Nanobody substitutions against a RimJ/RimL acetyltransferase

The target is a protein N-acetyltransferase of the RimJ/RimL family, from Actinomycetes.

Target sequence: MLPRIDAIRTARLVLRPFDADDVEDVWDYQREAVVARYMPWRERDRDEVAAAVRQMVTEDALSGEGDCLSLAVTDPGSGTVIGQVELVWLSETGGLGEIGFVFSPRFQGQGMATEAVRELLRLAFERLGLHRVVGRCVAGNSASAALLRRVGMRQEAHFVEGCLLKGRREDELVFAVLRSEWRRPQK

Starting nanobody: QVQLQESGGGSVQAGGSLTLSCAASGYTFSILYTGWFRQAPGKENEGVAAIRKKDGSTTYADSVKGRFTISRDNAKDTVYLRMNSLKPEDTAIYYCASTFRWYGGLKGFRYWGQGTQVTVSS

This is the structural model for those sequences.
């Protein structure tokens, strides 16, 4: 299990549990059509974001299989939430996890998303001790596929029309990385 | 990949009951939430109920609260929708859907079955 996370500092970021006060920053990016394009949800209004943040505030530990850890990705200078990362504990016996991420368009292209996701993978392998971590994206989401490759994941599947998002059939890509592949010098 | 197979649809008179089943197979590790959705003729798809695998917690649409019950048999990877006190307005194609990540609100499910027809006559 993984007890409550306080905060994790990286070179340029602080990853921390969500707070109820994060609603405005989260809404700033989740209301955007470009952010919702490849997600199972449409652009969110403020009430929908408030509900999502209330749930994410509770996702600050991994006590067992089926739990999700959600971390706000913040700029340490301003404290602004620029994105979110998540780790779902899929199987305790199998040592399986899955990651997800959403980032503000204003902060993409600077390597910050890659830095945050690498830190999440470090938690998954070094703190939780998972054997295998998976990431999924819609095939048309080339930015997410590229990020998953950059953090060292290998594409293992392309499911033709493998999911149905907002009434549209989409191809789904599956990426994975093993603990044995992760063992690298610290970043 | 996750595969979902609905069964149990059919015709019933108003006031009657039906139970739908959703059997999951394939990569079932990714099934952490299962929901039922329905689409009536000429209407948009709407969420009916959802259940979390880990703790059995449930969510219902207001239109079905008190009449419908969602439950899960974890040993069989099967989710049920028990529908009581059926009304003609409940006539729809019912779909099972699943996801590994859900924020509530009876929407945002990723993997879908093919649907089963429920018809409630007056």
């Amino acid at each position: 299990m993984l007890p409550r996370i306080d905060a994790i500092r990286t070179a340029r970021l602080v990853l921390r549990p969500f707070d109820a006060d994060d609603v405005e920053d989260v809404w700033d990016y989740q209301r955007e059509a470009v952010v919702a394009r490849y997600m199972p949800w449409r652009e969110r209004d403020r009430d929908e974001v408030a509900a999502a943040v209330r749930q994410m505030v509770t996702e600050d530990a991994l006590s067992g299989e089926g739990d999700c850890l959600s971390l706000a990705v913040t700029d340490p200078g301003s404290g602004t939430v620029i994105g979110q990362v998540e780790l779902v504990w899929l199987s305790e016996t199998g040592g399986l996890g899955e990651i997800g991420f959403v980032f503000s368009p204003r902060f993409q292209g600077q390597g910050m998303a890659t830095e945050a996701v690498r830190e999440l993978l470090r938690l998954a392998f070094e703190r939780l001790g998972l054997h295998r971590v998976v990431g999924r994206c819609v095939a048309g989401n080339s930015a997410s596929a590229a990020l998953l490759r950059r953090v060292g994941m290998r594409q293992e599947a392309h499911f033709v029309e493998g999911c149905l998002l907002k009434g549209r059939r989409e191809d789904e890509l599956v990426f994975a990385v093993l603990r044995s592949e992760w063992r690298r010098p610290q970043k | 990949q996750v595969q979902l197979q609905e069964s149990g649809g059919g015709s019933v008179q108003a006031g009657g009951s039906l139970t739908l089943s959703c059997a999951a197979s394939g990569y079932t590790f990714s099934i952490l939430y299962t929901g039922w959705f329905r689409q009536a003729p000429g209407k948009e798809n709407e969420g009916v109920a959802a259940i979390r695998k880990k703790d059995g917690s449930t969510t219902y649409a207001d239109s079905v609260k008190g009449r419908f019950t969602i439950s899960r048999d974890n040993a069989k990877d099967t989710v049920y929708l028990r529908m009581n006190s059926l009304k003609p307005e409940d006539t729809a194609i019912y779909y099972c859907a699943s996801t590994f990540r859900w924020y509530g609100g009876l929407k945002g499910f990723r993997y879908w079955g093919q649907g089963t027809q429920v018809t409630v006559s007056s």

The site spans a target helix around Q55, strands bearing D67, E86, E98 and L164, and neighbouring loops. Numbering is sequential along each chain, without an antibody scheme. All structures, and all verdicts on binding, are computed rather than measured. Each variant is made from the best design so far, called the reference, and substitutions are always in the binder.

1. Q: F100 in CDR3 rests against target E98. After F to W at position 100, how well does the nanobody bind? A: Probably about as well as before. The larger ring also reaches target E86 and V88, without evident benefit, so the reference stays.

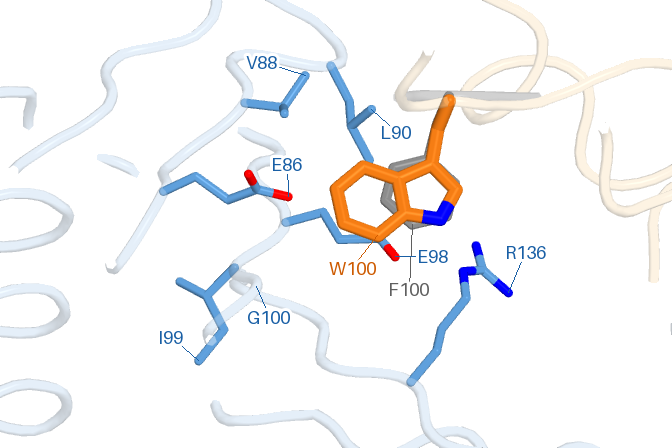
F to W at position 100 near target E86, V88 and E98, with the old side chain gray, the new one orange and target residues blue. These views use one predicted model apiece and draw its polar contacts as dashes; the description keeps to bonds found in a majority of the models.

2. Q: K54 in CDR2 lies against target G66 and forms a salt bridge with D67. How would K to I at position 54 change engagement? A: Predicted engagement weakens sharply, and no reliable pose emerges. Isoleucine cannot pair with a carboxylate, which may explain the loss.

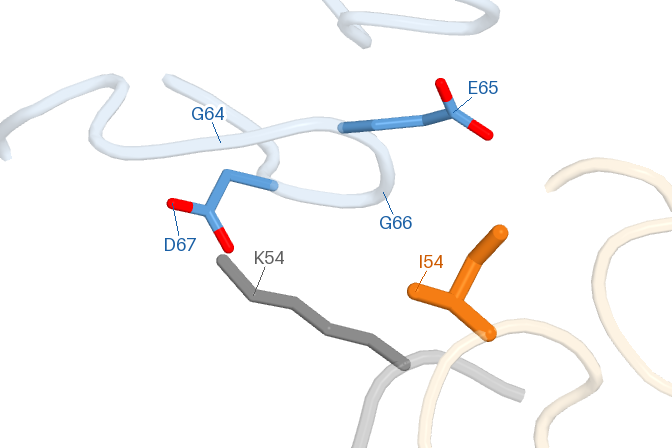
K to I at position 54 near target G66 and D67.

3. Q: Imagine K to R at position 54, Y to F at 103 and Y to V at 111. K54 pairs with target D67, while Y103 and Y111 hydrogen-bond to target E86 and E172. How would affinity compare? A: Predicted affinity is far lower, with no trustworthy placement. Removing both hydroxyls may contribute, but the three effects cannot be separated.

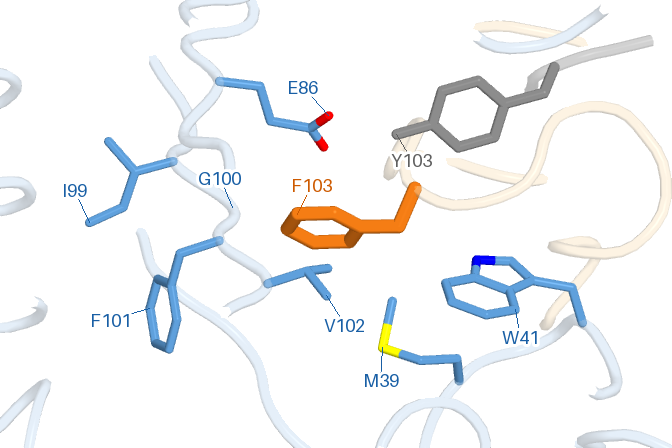
Y to F at position 103, laid onto the reference pose, near target M39, W41 and E86.

4. Q: Y27 grazes target R136, Y103 bonds to E86, G104 brushes Q55, and R110 pairs with E172. What follows Y to D at position 27, Y to D at 103, G to F at 104 and R to Y at 110? A: Binding is probably weaker. D27 and D103 form salt bridges with target R136 and R44, F104 meets the helix, and Y110 touches target P40 and L165. These gains apparently fail to offset what is lost.

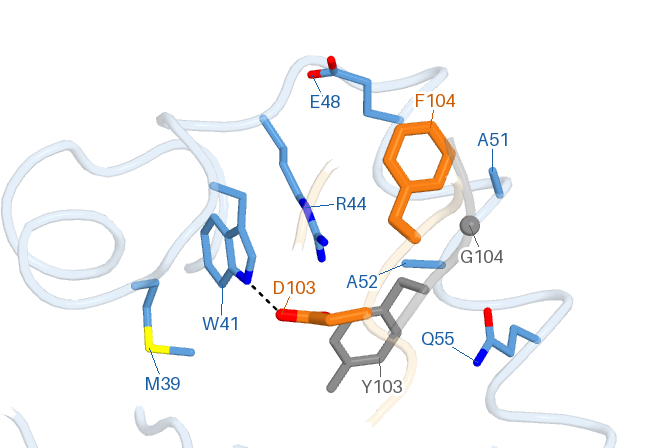
Y to D at position 103 and G to F at 104 near target W41, R44, A51 and A52.

5. Q: F100 touches target E98, while K107 and R110 form salt bridges with target E48 and E172. How would F to S at position 100, K to E at 107 and R to I at 110 affect engagement? A: Modelled engagement strengthens, and this variant becomes the reference. S100 hydrogen-bonds to target E98, E107 skims W41 and R44, and I110 keeps a backbone bond to L164. A hydroxyl may suit the acidic partner, though no substitution earns individual credit.

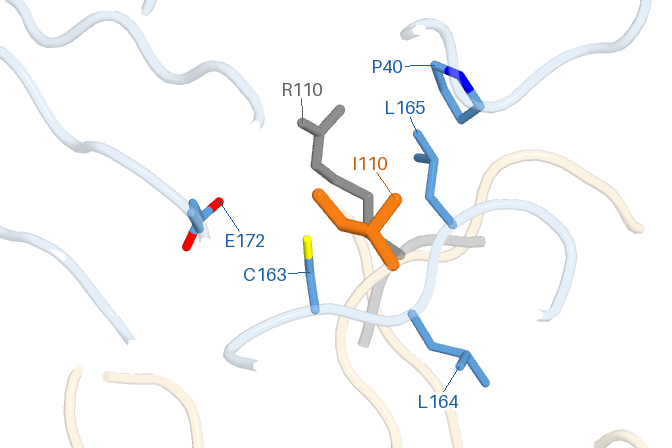
R to I at position 110 near target P40, L164 and E172.

6. Q: F29 touches target L96, W102 bonds through its backbone to Q55, and I31 and T99 lack steady partners. How does affinity compare with F to Y at position 29, I to V at 31, T to S at 99 and W to M at 102? A: Predicted affinity is higher, and all four carry forward. Y29 contacts target S91 and L96, and M102 keeps the backbone bond. R101, E107 and G108 gain contacts with target V88, W41 and P40 respectively, suggesting CDR3 settles more snugly.

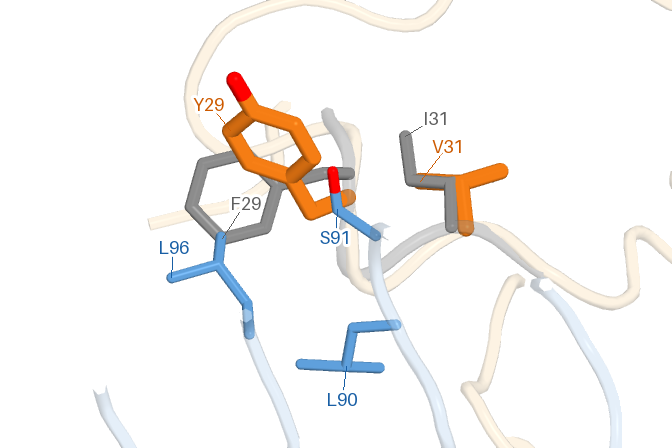
F to Y at position 29 and I to V at 31 near target S91 and L96.

7. Q: S100 bonds to target E98, M102 to Q55 and I110 to L164, while L106 has no steady partner. How is binding after S to R at position 100, M to W at 102, L to F at 106 and I to R at 110? A: Probably much the same, so the reference holds. The arginines pair with target E98 and E172, and W102 leans on Q55. Y103 and Y111 lose hydrogen bonds to target E86 and R136, perhaps cancelling the gains.

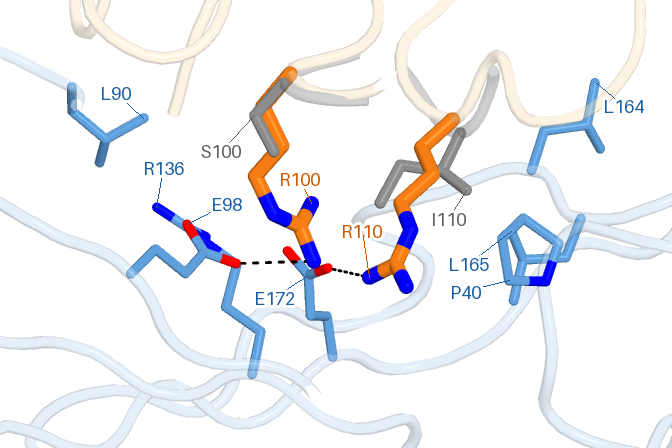
S to R at position 100 and I to R at 110 near target E98 and E172.

8. Q: L32 touches target G66, K54 pairs with D67, and R101 bridges E59 and E86. What do L to N at position 32, K to R at 54 and R to H at 101 do to engagement? A: It is predicted to fall steeply. N32 scarcely reaches target G66, R54 keeps its salt bridge, and H101 only touches Q55. Short and mostly neutral, histidine abandons both glutamates, a likely cause.

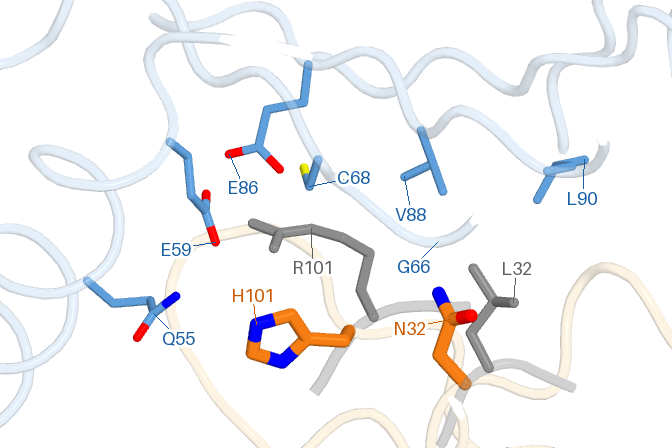
L to N at position 32 and R to H at 101 near target Q55, E59, G66 and E86.

9. Q: I110 rests on target P40 and bonds backbone to backbone with L164. How would affinity compare with only I to V at position 110? A: Predicted affinity is comparable, and isoleucine stays. Valine adds contact with target C163 and L165 and keeps the backbone bond, which may matter more than side-chain size.

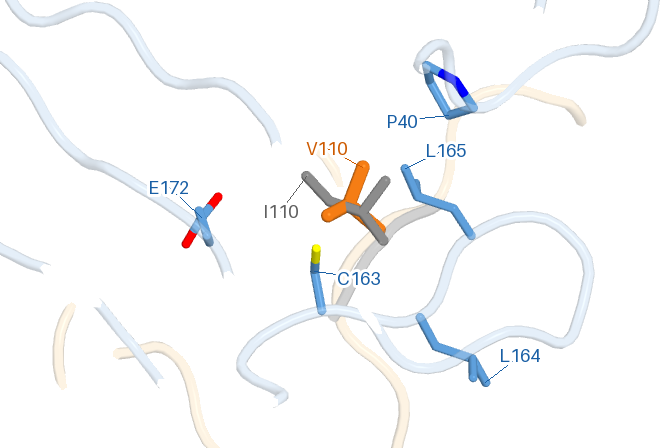
I to V at position 110 near target P40, C163, L164 and L165.

10. Q: R52 and K54 both pair with target D67, and G108 makes a backbone bond with P40. How well does the nanobody bind after R to S at position 52, K to N at 54 and G to M at 108? A: Probably far less well, with no dependable pose. Removing both positive charges beside the aspartate is a plausible cause, though M108 may contribute.

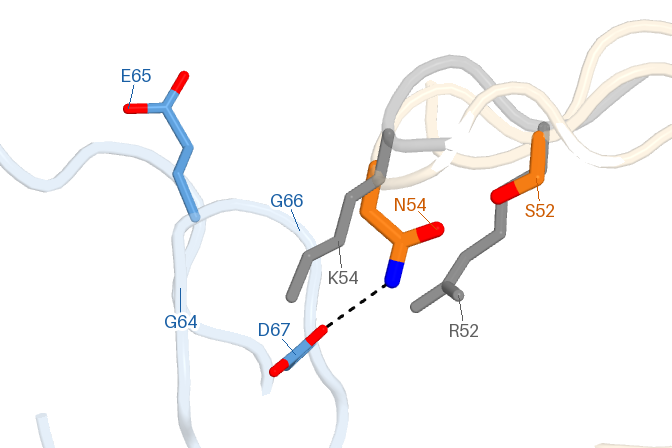
R to S at position 52 and K to N at 54 near target G66 and D67.

11. Q: Y29 touches target S91 and L96, K54 pairs with D67, and R101 bridges E59 and E86. How would Y to F at position 29, K to R at 54 and R to M at 101 change engagement? A: Computed engagement weakens. F29 and R54 preserve those contacts, while M101 lies against target V88 and E98. Methionine offers length without charge, so the missing salt bridges probably matter.

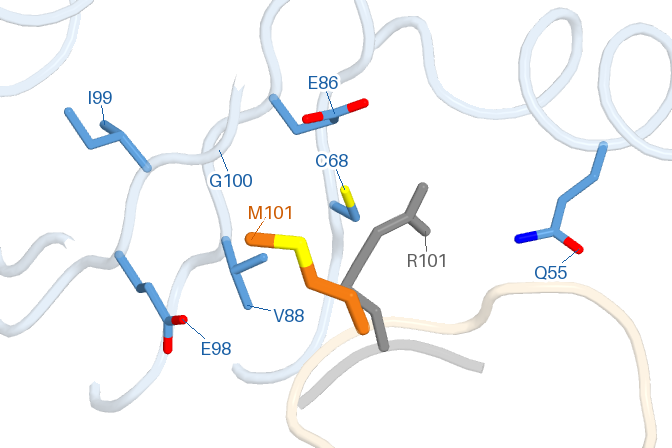
R to M at position 101 near target E86, V88 and E98.

12. Q: Imagine Y to I at position 29, R to H at 101, G to I at 104 and G to L at 108. The old residues respectively meet target L96, bridge E59 and E86, graze Q55 and bond to P40. How would affinity compare? A: Predicted affinity is much lower, and the pose shifts. I29, I104 and L108 still touch the target, but H101 has no steady partner and R52 releases target D67. Lost charge pairing and added bulk may both contribute.

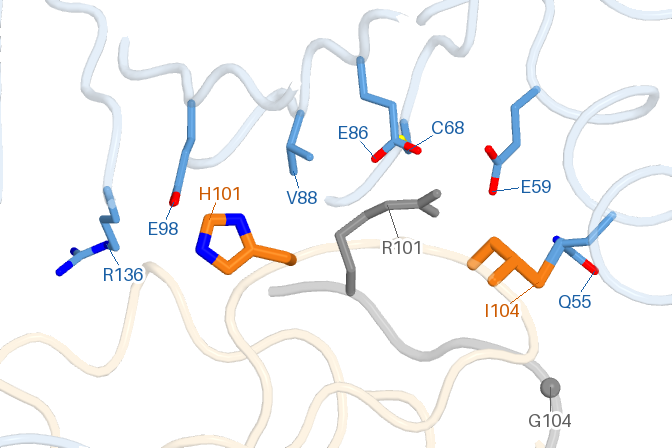
R to H at position 101 and G to I at 104 near target Q55, E59 and E86.

13. Q: K54 pairs with target D67, R101 bridges E59 and E86, F109 skims L164, and Y111 bonds to R136 and E172. How is binding after K to P at position 54, R to K at 101, F to Y at 109 and Y to T at 111? A: Probably much poorer. K101 retains both salt bridges, but P54 loses its own, and Y109 and T111 make no steady contact. The losses at 54 and 111 are likelier explanations.

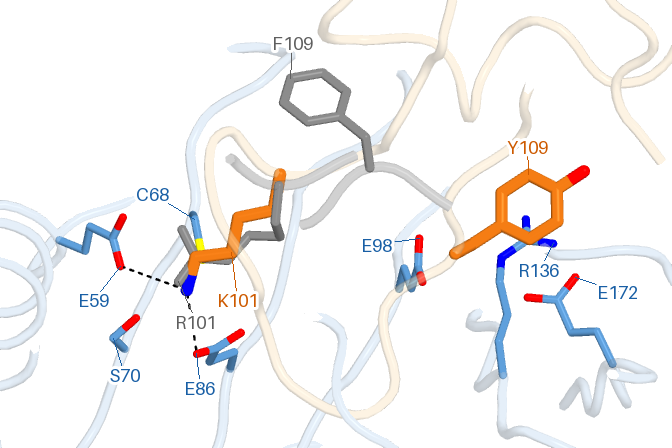
R to K at position 101 and F to Y at 109 near target E59, E86 and E172.

14. Q: I110 contacts target P40 and L164. How would I to L at position 110 alter engagement? A: Predicted engagement is essentially unchanged, as is the reference. Leucine trades target P40 for L165 and keeps the backbone bond, again suggesting a tolerant position.

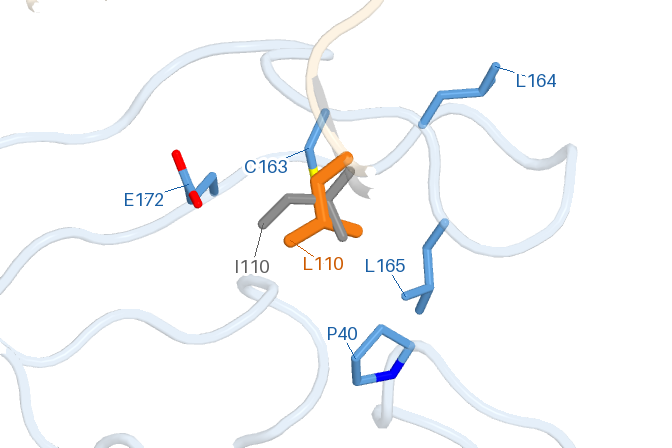
I to L at position 110 near target P40, L164 and L165.

15. Q: Y29 touches target S91 and L96, Y103 bonds to E86, E107 pairs with R44, and I110 rests on P40. How does affinity compare with Y to H at position 29, Y to F at 103, E to N at 107 and I to F at 110? A: Predicted affinity is lower. H29 loses target S91, F103 loses the E86 bond, and N107 disengages, although F110 keeps its backbone bond. Several lost polar contacts may add up.

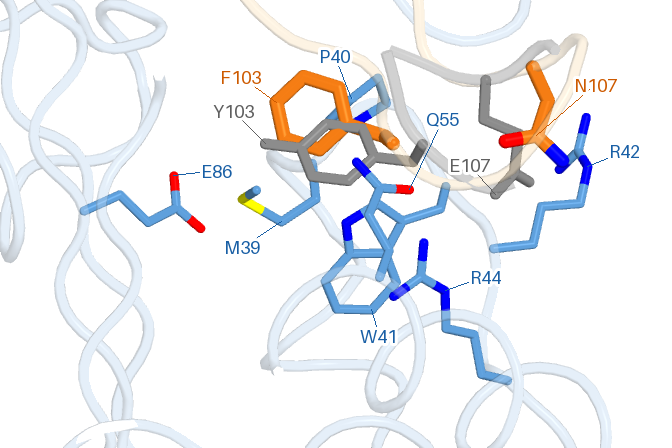
Y to F at position 103 and E to N at 107 near target W41, R44 and E86.

16. Q: V31 has no steady partner, M102 and G104 meet target Q55, and I110 bonds to L164. What follows V to I at position 31, M to W at 102, G to P at 104 and I to L at 110? A: Binding is probably similar, so nothing carries forward. W102, P104 and L110 add contact with target Q55, A51 and L165 respectively. Hydrogen bonds from Y103, G108 and Y111 disappear, possibly offsetting this.

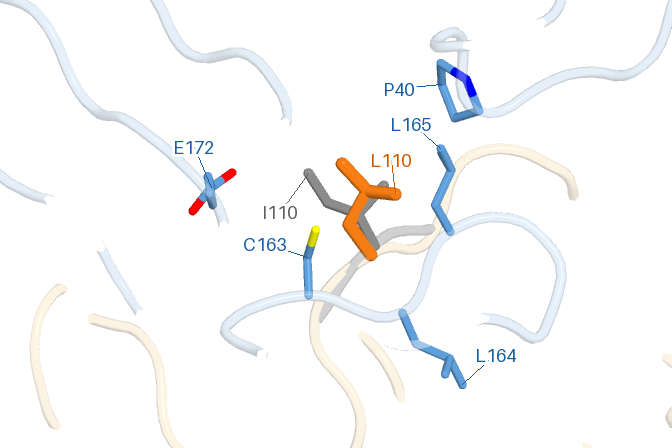
I to L at position 110 near target P40, C163 and L165.

17. Q: G104 only brushes target Q55. How would G to P at position 104 alone change engagement? A: Predicted engagement strengthens, making this the reference. Proline sits against target A51 and A52, and binder S30 gains a hydrogen bond to target R136. The ring likely suits this small nonpolar patch and may stiffen CDR3, a benefit the previous variant's other substitutions perhaps masked.

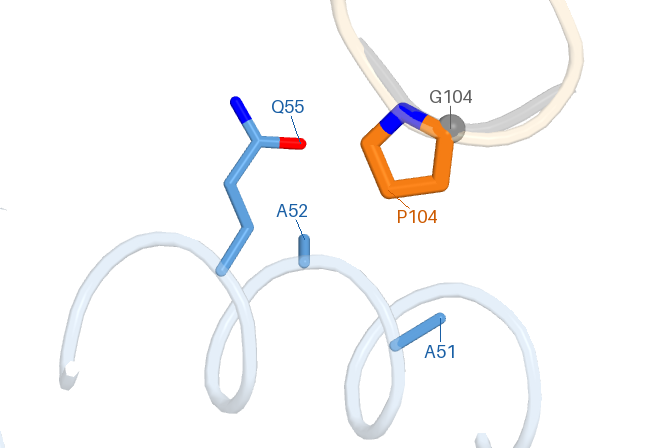
G to P at position 104 near target A51, A52 and Q55.

The best design combines variants 5, 6 and 17. It has a confidently modelled interface and is predicted to bind far better than the starting nanobody.

Final sequence: QVQLQESGGGSVQAGGSLTLSCAASGYTYSVLYTGWFRQAPGKENEGVAAIRKKDGSTTYADSVKGRFTISRDNAKDTVYLRMNSLKPEDTAIYYCASSSRMYPGLEGFIYWGQGTQVTVSS

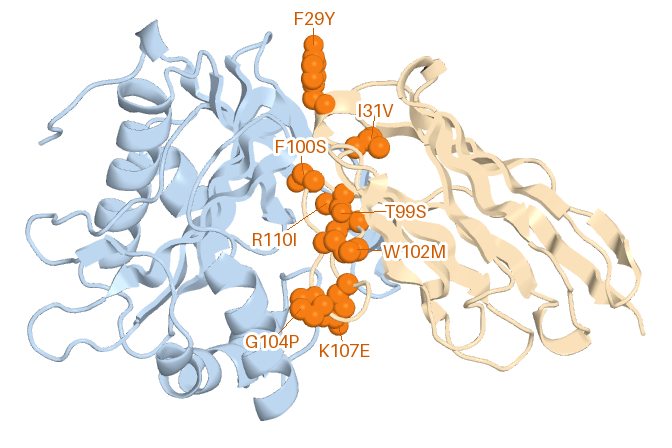
The final complex, with the target pale blue, the binder pale orange and side chains that differ from the start as orange spheres.

The predictions favor positive side chains facing this target's acidic groups: R52 and K54 at target D67, and R101 between target E59 and E86. They favor proline at binder position 104, against the helix. With less certainty, since these change only in groups, they favor tyrosines at 29, 103 and 111, serine at 100 facing target E98, glutamate at 107 facing target R44, and glycine at 108. Position 110 accepts isoleucine, valine or leucine while its backbone bonds to target L164. The predictions argue against removing the charge at 54 or 101, and against assuming that extra bulk or another salt bridge must help.